# A minibinder for the BRCT domain of *Borreliella afzelii* DNA ligase

Target, the DNA ligase BRCT domain: DENKLLVGKKFCITGSFNGYSRPIVIDKLENKGAIFKTCVTKGLDFLVVGEKAGTKLKKALNLNVKIMSFEDIKSYLD

Starting binder: SRRMKRMMRRILKRMIQRLYENDNFAQQLYQQGSEEEQEIIQEIIQELAQIEDDLEDMLGELEEELEQQ

All structures and all shifts in binding described here were computed, not measured.

## Helix 2 and the target's basic residues

The first variant, A49→T/E52→Q/L59→Y, was predicted to bind worse than the starting design. Binder A49 had rested against target S16, and binder L59 had grazed target T38. Binder E52 had formed a salt bridge with target R22, which neutral glutamine cannot do. That loss may have mattered, but the variant had no reliable modelled placement, and the changes were not tested separately.

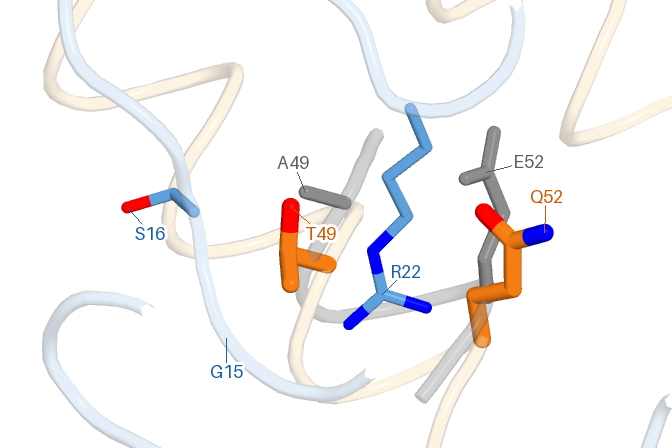
A49→T/E52→Q near target G15, S16 and R22, with old side chains gray, new ones orange and target residues blue. Here and below, any dashes link polar atoms that lie close in one sampled model; some don't hold up in repeat predictions, and the text doesn't count them.

Carrying D57→T, the binder was expected to attach far more firmly. The aspartate had formed a hydrogen bond with target T55 and a salt bridge with K56, whereas threonine only brushed target T38, C39 and K56. Elsewhere, binder D53 settled against target K56, and binder Q27 met target Y20 and bonded to its backbone. Removing a charge may have eased repulsion among the binder's clustered acids. This became the best design so far.

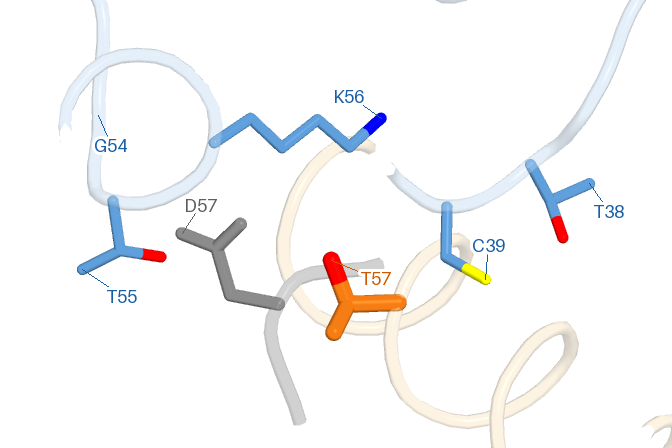
D57→T near target T38, C39, T55 and K56.

For Q50→D/T57→W/E61→Y, the predicted outcome was a large loss of affinity against that design. Binder positions 50 and 61 remained marginal contacts, while tryptophan pressed against target C39, K56 and K59. New hydrogen bonds appeared elsewhere, but binder A49 and D53 lost their contacts with target G15. The bulky ring may have displaced the helix, although the other changes could also have contributed.

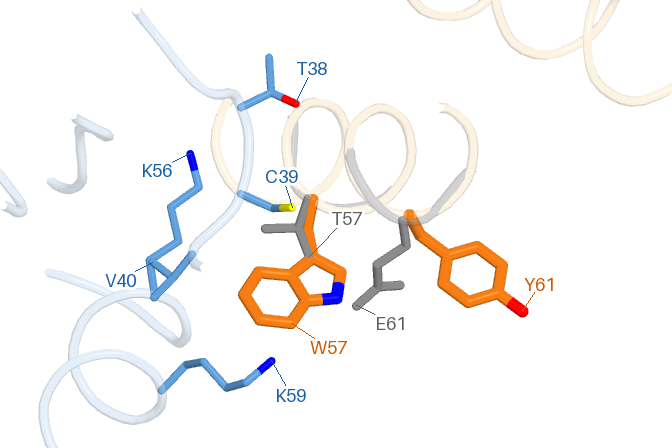
T57→W/E61→Y near target C39, K56 and K59.

## Polar contacts on both helices

The D23→Q/N24→G/L59→T variant's computed affinity sank far below that of the best design so far. Binder D23 had lain against target S21 and P23, binder N24 had hydrogen-bonded to target S21, and binder L59 had been peripheral. Glycine offers no side-chain bond and tends to destabilize helices, a plausible cost, but no dependable complex emerged to show it.

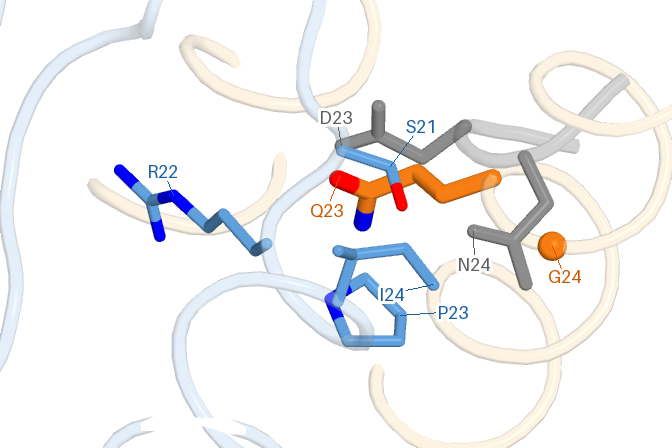
D23→Q/N24→G near target S21, R22 and P23.

For I45→K/E47→K/E56→H, the prediction was much worse binding. Binder K45 reached the backbone of target F17 and Y20, while position 47 still made no lasting contact. Histidine at 56 stayed against target T38 but lacked the glutamate's salt bridges to target R22 and K56. Backbone bonds from binder positions 56 and 60 to target T38 also disappeared. Losing an acid opposite basic residues probably outweighed the new contacts.

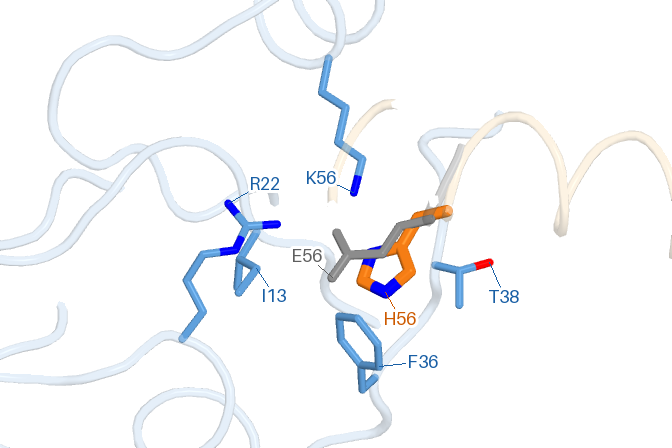
E56→H near target R22, T38 and K56.

With Y20→M/Q27→V/D53→E, the binder was expected to hold far less firmly. Methionine preserved the contact with target P23, but valine could not reproduce glutamine's bond to the backbone of target Y20. Binder E53 kept hydrogen bonds to target T14 and G15 yet lost the salt bridges to R22 and K56. This suggested that an acid's length mattered here as well as its charge.

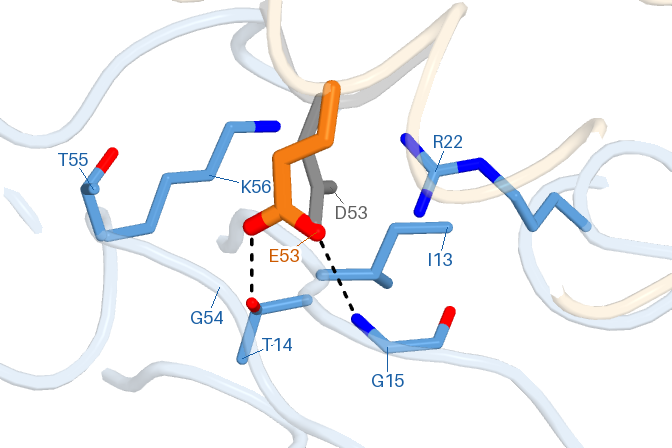
D53→E near target T14, G15, R22 and K56.

The predicted outcome of Q46→H was essentially unchanged affinity. Glutamine had leaned on target K52; histidine did likewise, and also touched target E51 and hydrogen-bonded to S16. The added contacts brought no evident benefit, and the change was not kept.

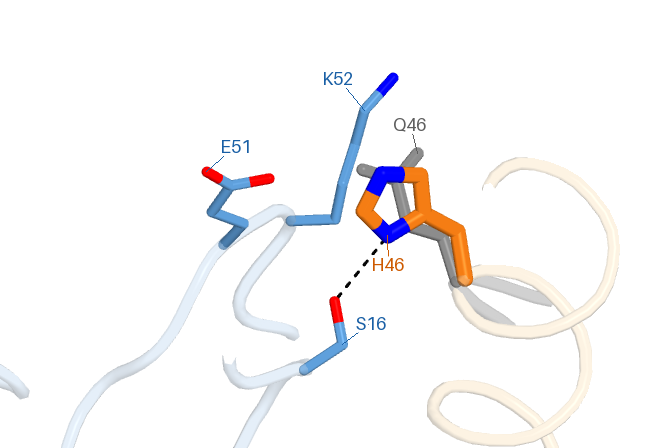
Q46→H near target S16, E51 and K52.

The Q46→W/D53→H/T57→Y variant's modelled affinity fell far below that of the best design so far, and its position on the target was uncertain. Binder D53 had bonded to target T14 and paired with R22 and K56, a site poorly suited to histidine. Large rings at binder 46, beside target K52, and binder 57, beside target K56, may have added crowding.

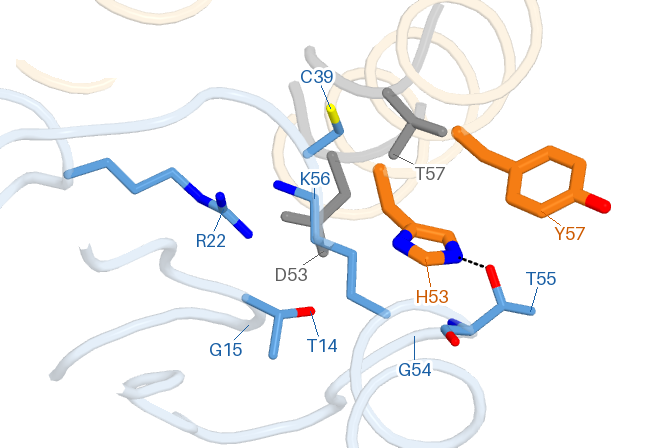
D53→H/T57→Y near target T14, R22, C39 and K56.

## The target loops around G19 and E51

For N24→S/Q31→R/Q42→K, the prediction was better binding. Serine retained asparagine's hydrogen bond to target S21. Arginine turned a glancing contact with target G19 into a bond to its backbone, and lysine formed a salt bridge with target E51. Binder Y20 and D23 also gained contacts with target R22, and binder Q27 bonded to the backbone of target F17. Helix 1 seemed better seated, though no single change could be credited. All three joined D57→T in the best design so far.

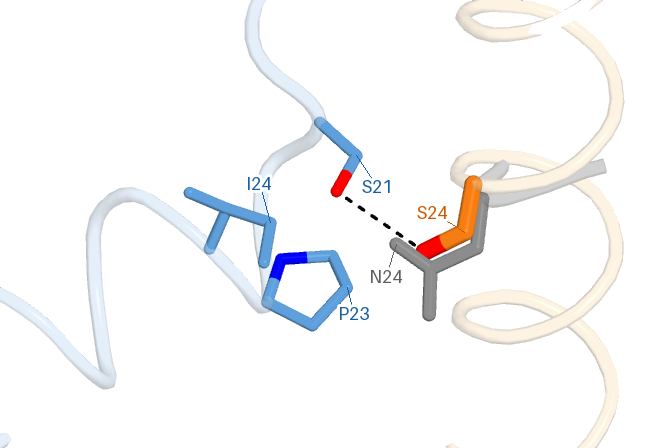
N24→S near target S21, P23 and I24.

Carrying Q46→H on this new background, the binder was expected to attach about as firmly as before. Either side chain hydrogen-bonded to target E51 and lay against K52, so histidine apparently just duplicated glutamine's role. Glutamine was retained.

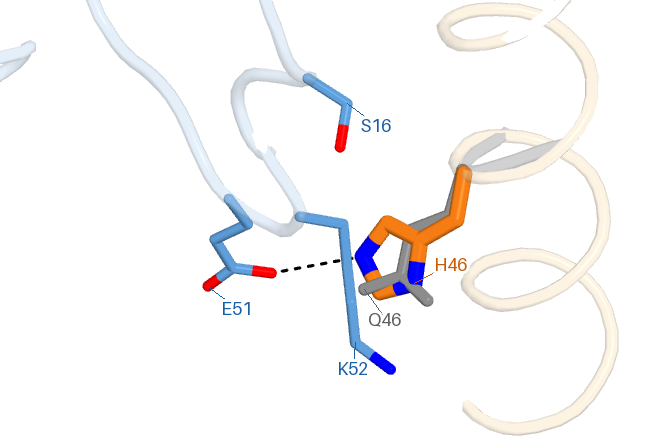
Q46→H beside target S16, E51 and K52.

For A49→V, the computed outcome was no appreciable change in affinity. Valine sat against target G15 and S16 as alanine had. Its backbone lost a hydrogen bond to target R22, while binder Y30 and R31 gained contact with target G19. The site appeared to tolerate a slightly larger nonpolar group, but alanine stayed.

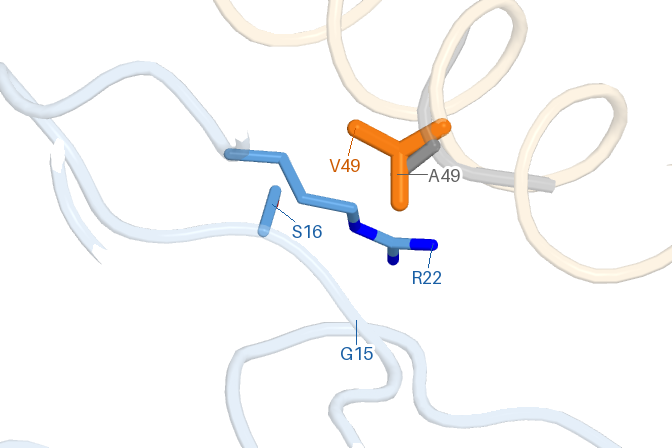
A49→V near target G15, S16 and R22.

The K42→G/I45→E/D53→E variant's predicted affinity dropped far below that of the best design so far. Glycine gave up the salt bridge to target E51, and binder E45 came to lie against target S21. Binder E53 paired with target R22 this time but again lacked the salt bridge to K56. Binder Y20 and D23 also lost contacts with target R22. The result fitted a preference for aspartate at 53 without isolating it.

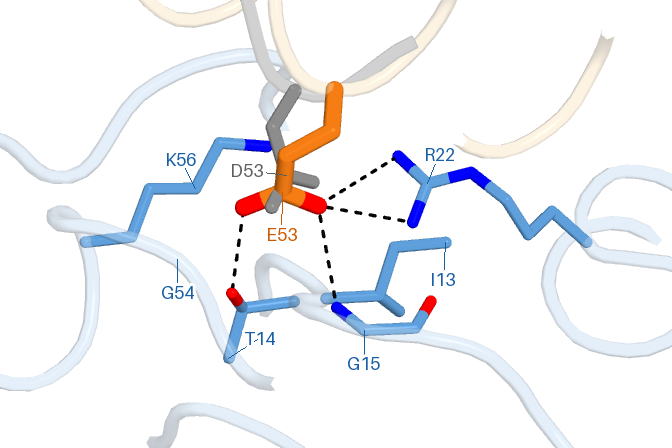
D53→E beside target T14, G15, R22 and K56.

## The periphery and center of the interface

For F25→E/Q46→H/L55→A, the prediction was better binding. Binder positions 25 and 55 had no persistent target contact before or after, and H46 repeated glutamine's contacts. Binder Y30 gained contact with target G19, while binder K42 lost its salt bridge to target E51. These contacts did not explain the gain. Since Q46→H alone had been neutral, the other changes probably contributed, perhaps through the binder's fold. All three were carried forward.

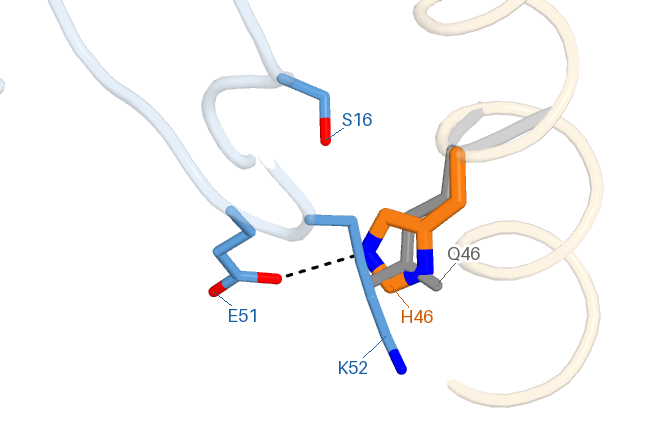
Q46→H with target S16, E51 and K52.

With R6→M/E47→S/D54→I, the binder was expected to hold about as firmly as the best design so far. None of these positions engaged the target steadily with either side chain, which probably explained their tolerance. The changes were not kept.

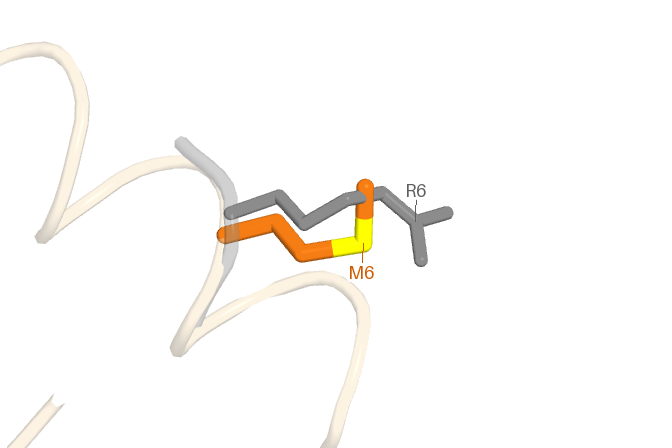
R6→M, with no target residue close enough to draw.

The predicted outcome of M15→R was a large loss of affinity. Binder M15 had made no lasting target contact, yet the variant could not be placed reliably. Interface contacts offered no explanation; possibly methionine supported packing between the helices that a charged side chain disrupted.

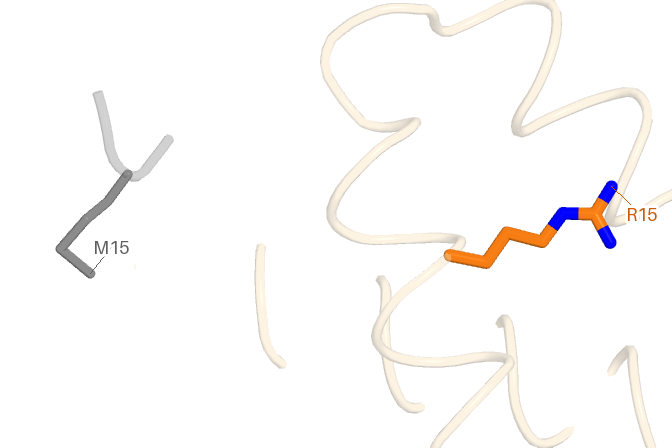
M15→R laid onto the earlier design's pose, with no target residue close enough to draw.

The Y30→L/D53→A/E63→S variant's computed affinity sank far below that of the best design so far. Tyrosine had covered target N18 and G19, whereas leucine only skimmed N18, and serine lost a faint contact with target T38. Alanine gave up the hydrogen bond to target T14 and the salt bridges to R22 and K56, plausibly the greatest cost.

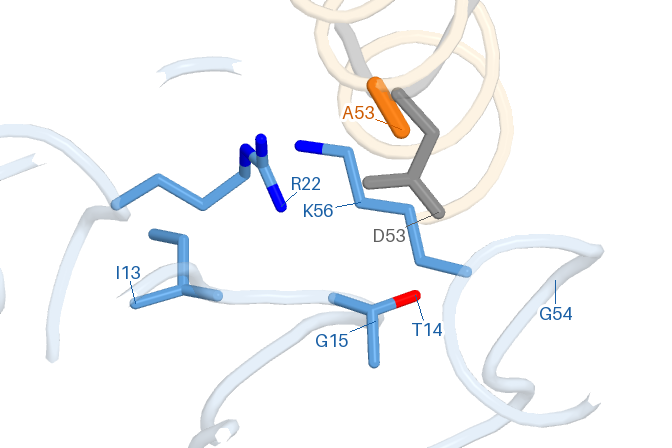
D53→A near target T14, G15, R22 and K56.

## The whole interface

The best design overall carried N24→S/F25→E/Q31→R/Q42→K/Q46→H/L55→A/D57→T and was predicted, in a confidently modelled complex, to bind far better than the start.

Final binder: SRRMKRMMRRILKRMIQRLYENDSEAQQLYRQGSEEEQEIIKEIIHELAQIEDDAETMLGELEEELEQQ

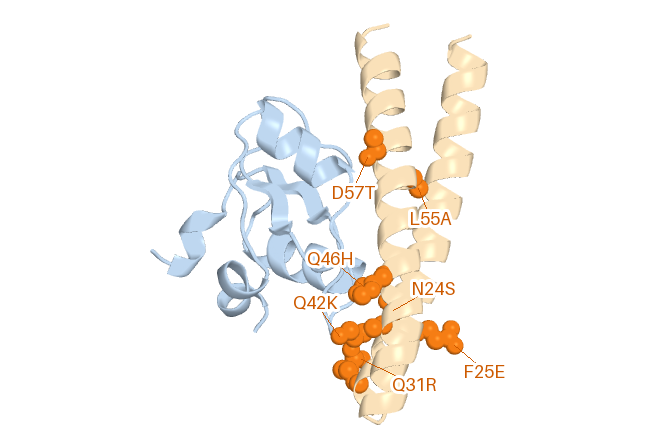
The final complex, with the target pale blue, the binder pale orange and side chains that differ from the start as orange spheres.

The predictions favored acids on binder helix 2 facing the target's basic residues: E52 against target R22, and D53 and E56 against target R22 and K56. Every variant replacing one of these fared worse, though always alongside other changes. Nearby, the binder did best with small, neutral threonine at 57, and accepted alanine or valine at 49 and glutamine or histidine at 46.

On helix 1, the favored design laid tyrosines at 20 and 30 against the target and used D23, S24, Q27 and R31 to hydrogen-bond along the target stretch from F17 to R22. The predictions argued against arginine at binder position 15 and, less directly, against lengthening or neutralizing D53, large rings at 57, glycine at 24 and valine at 27.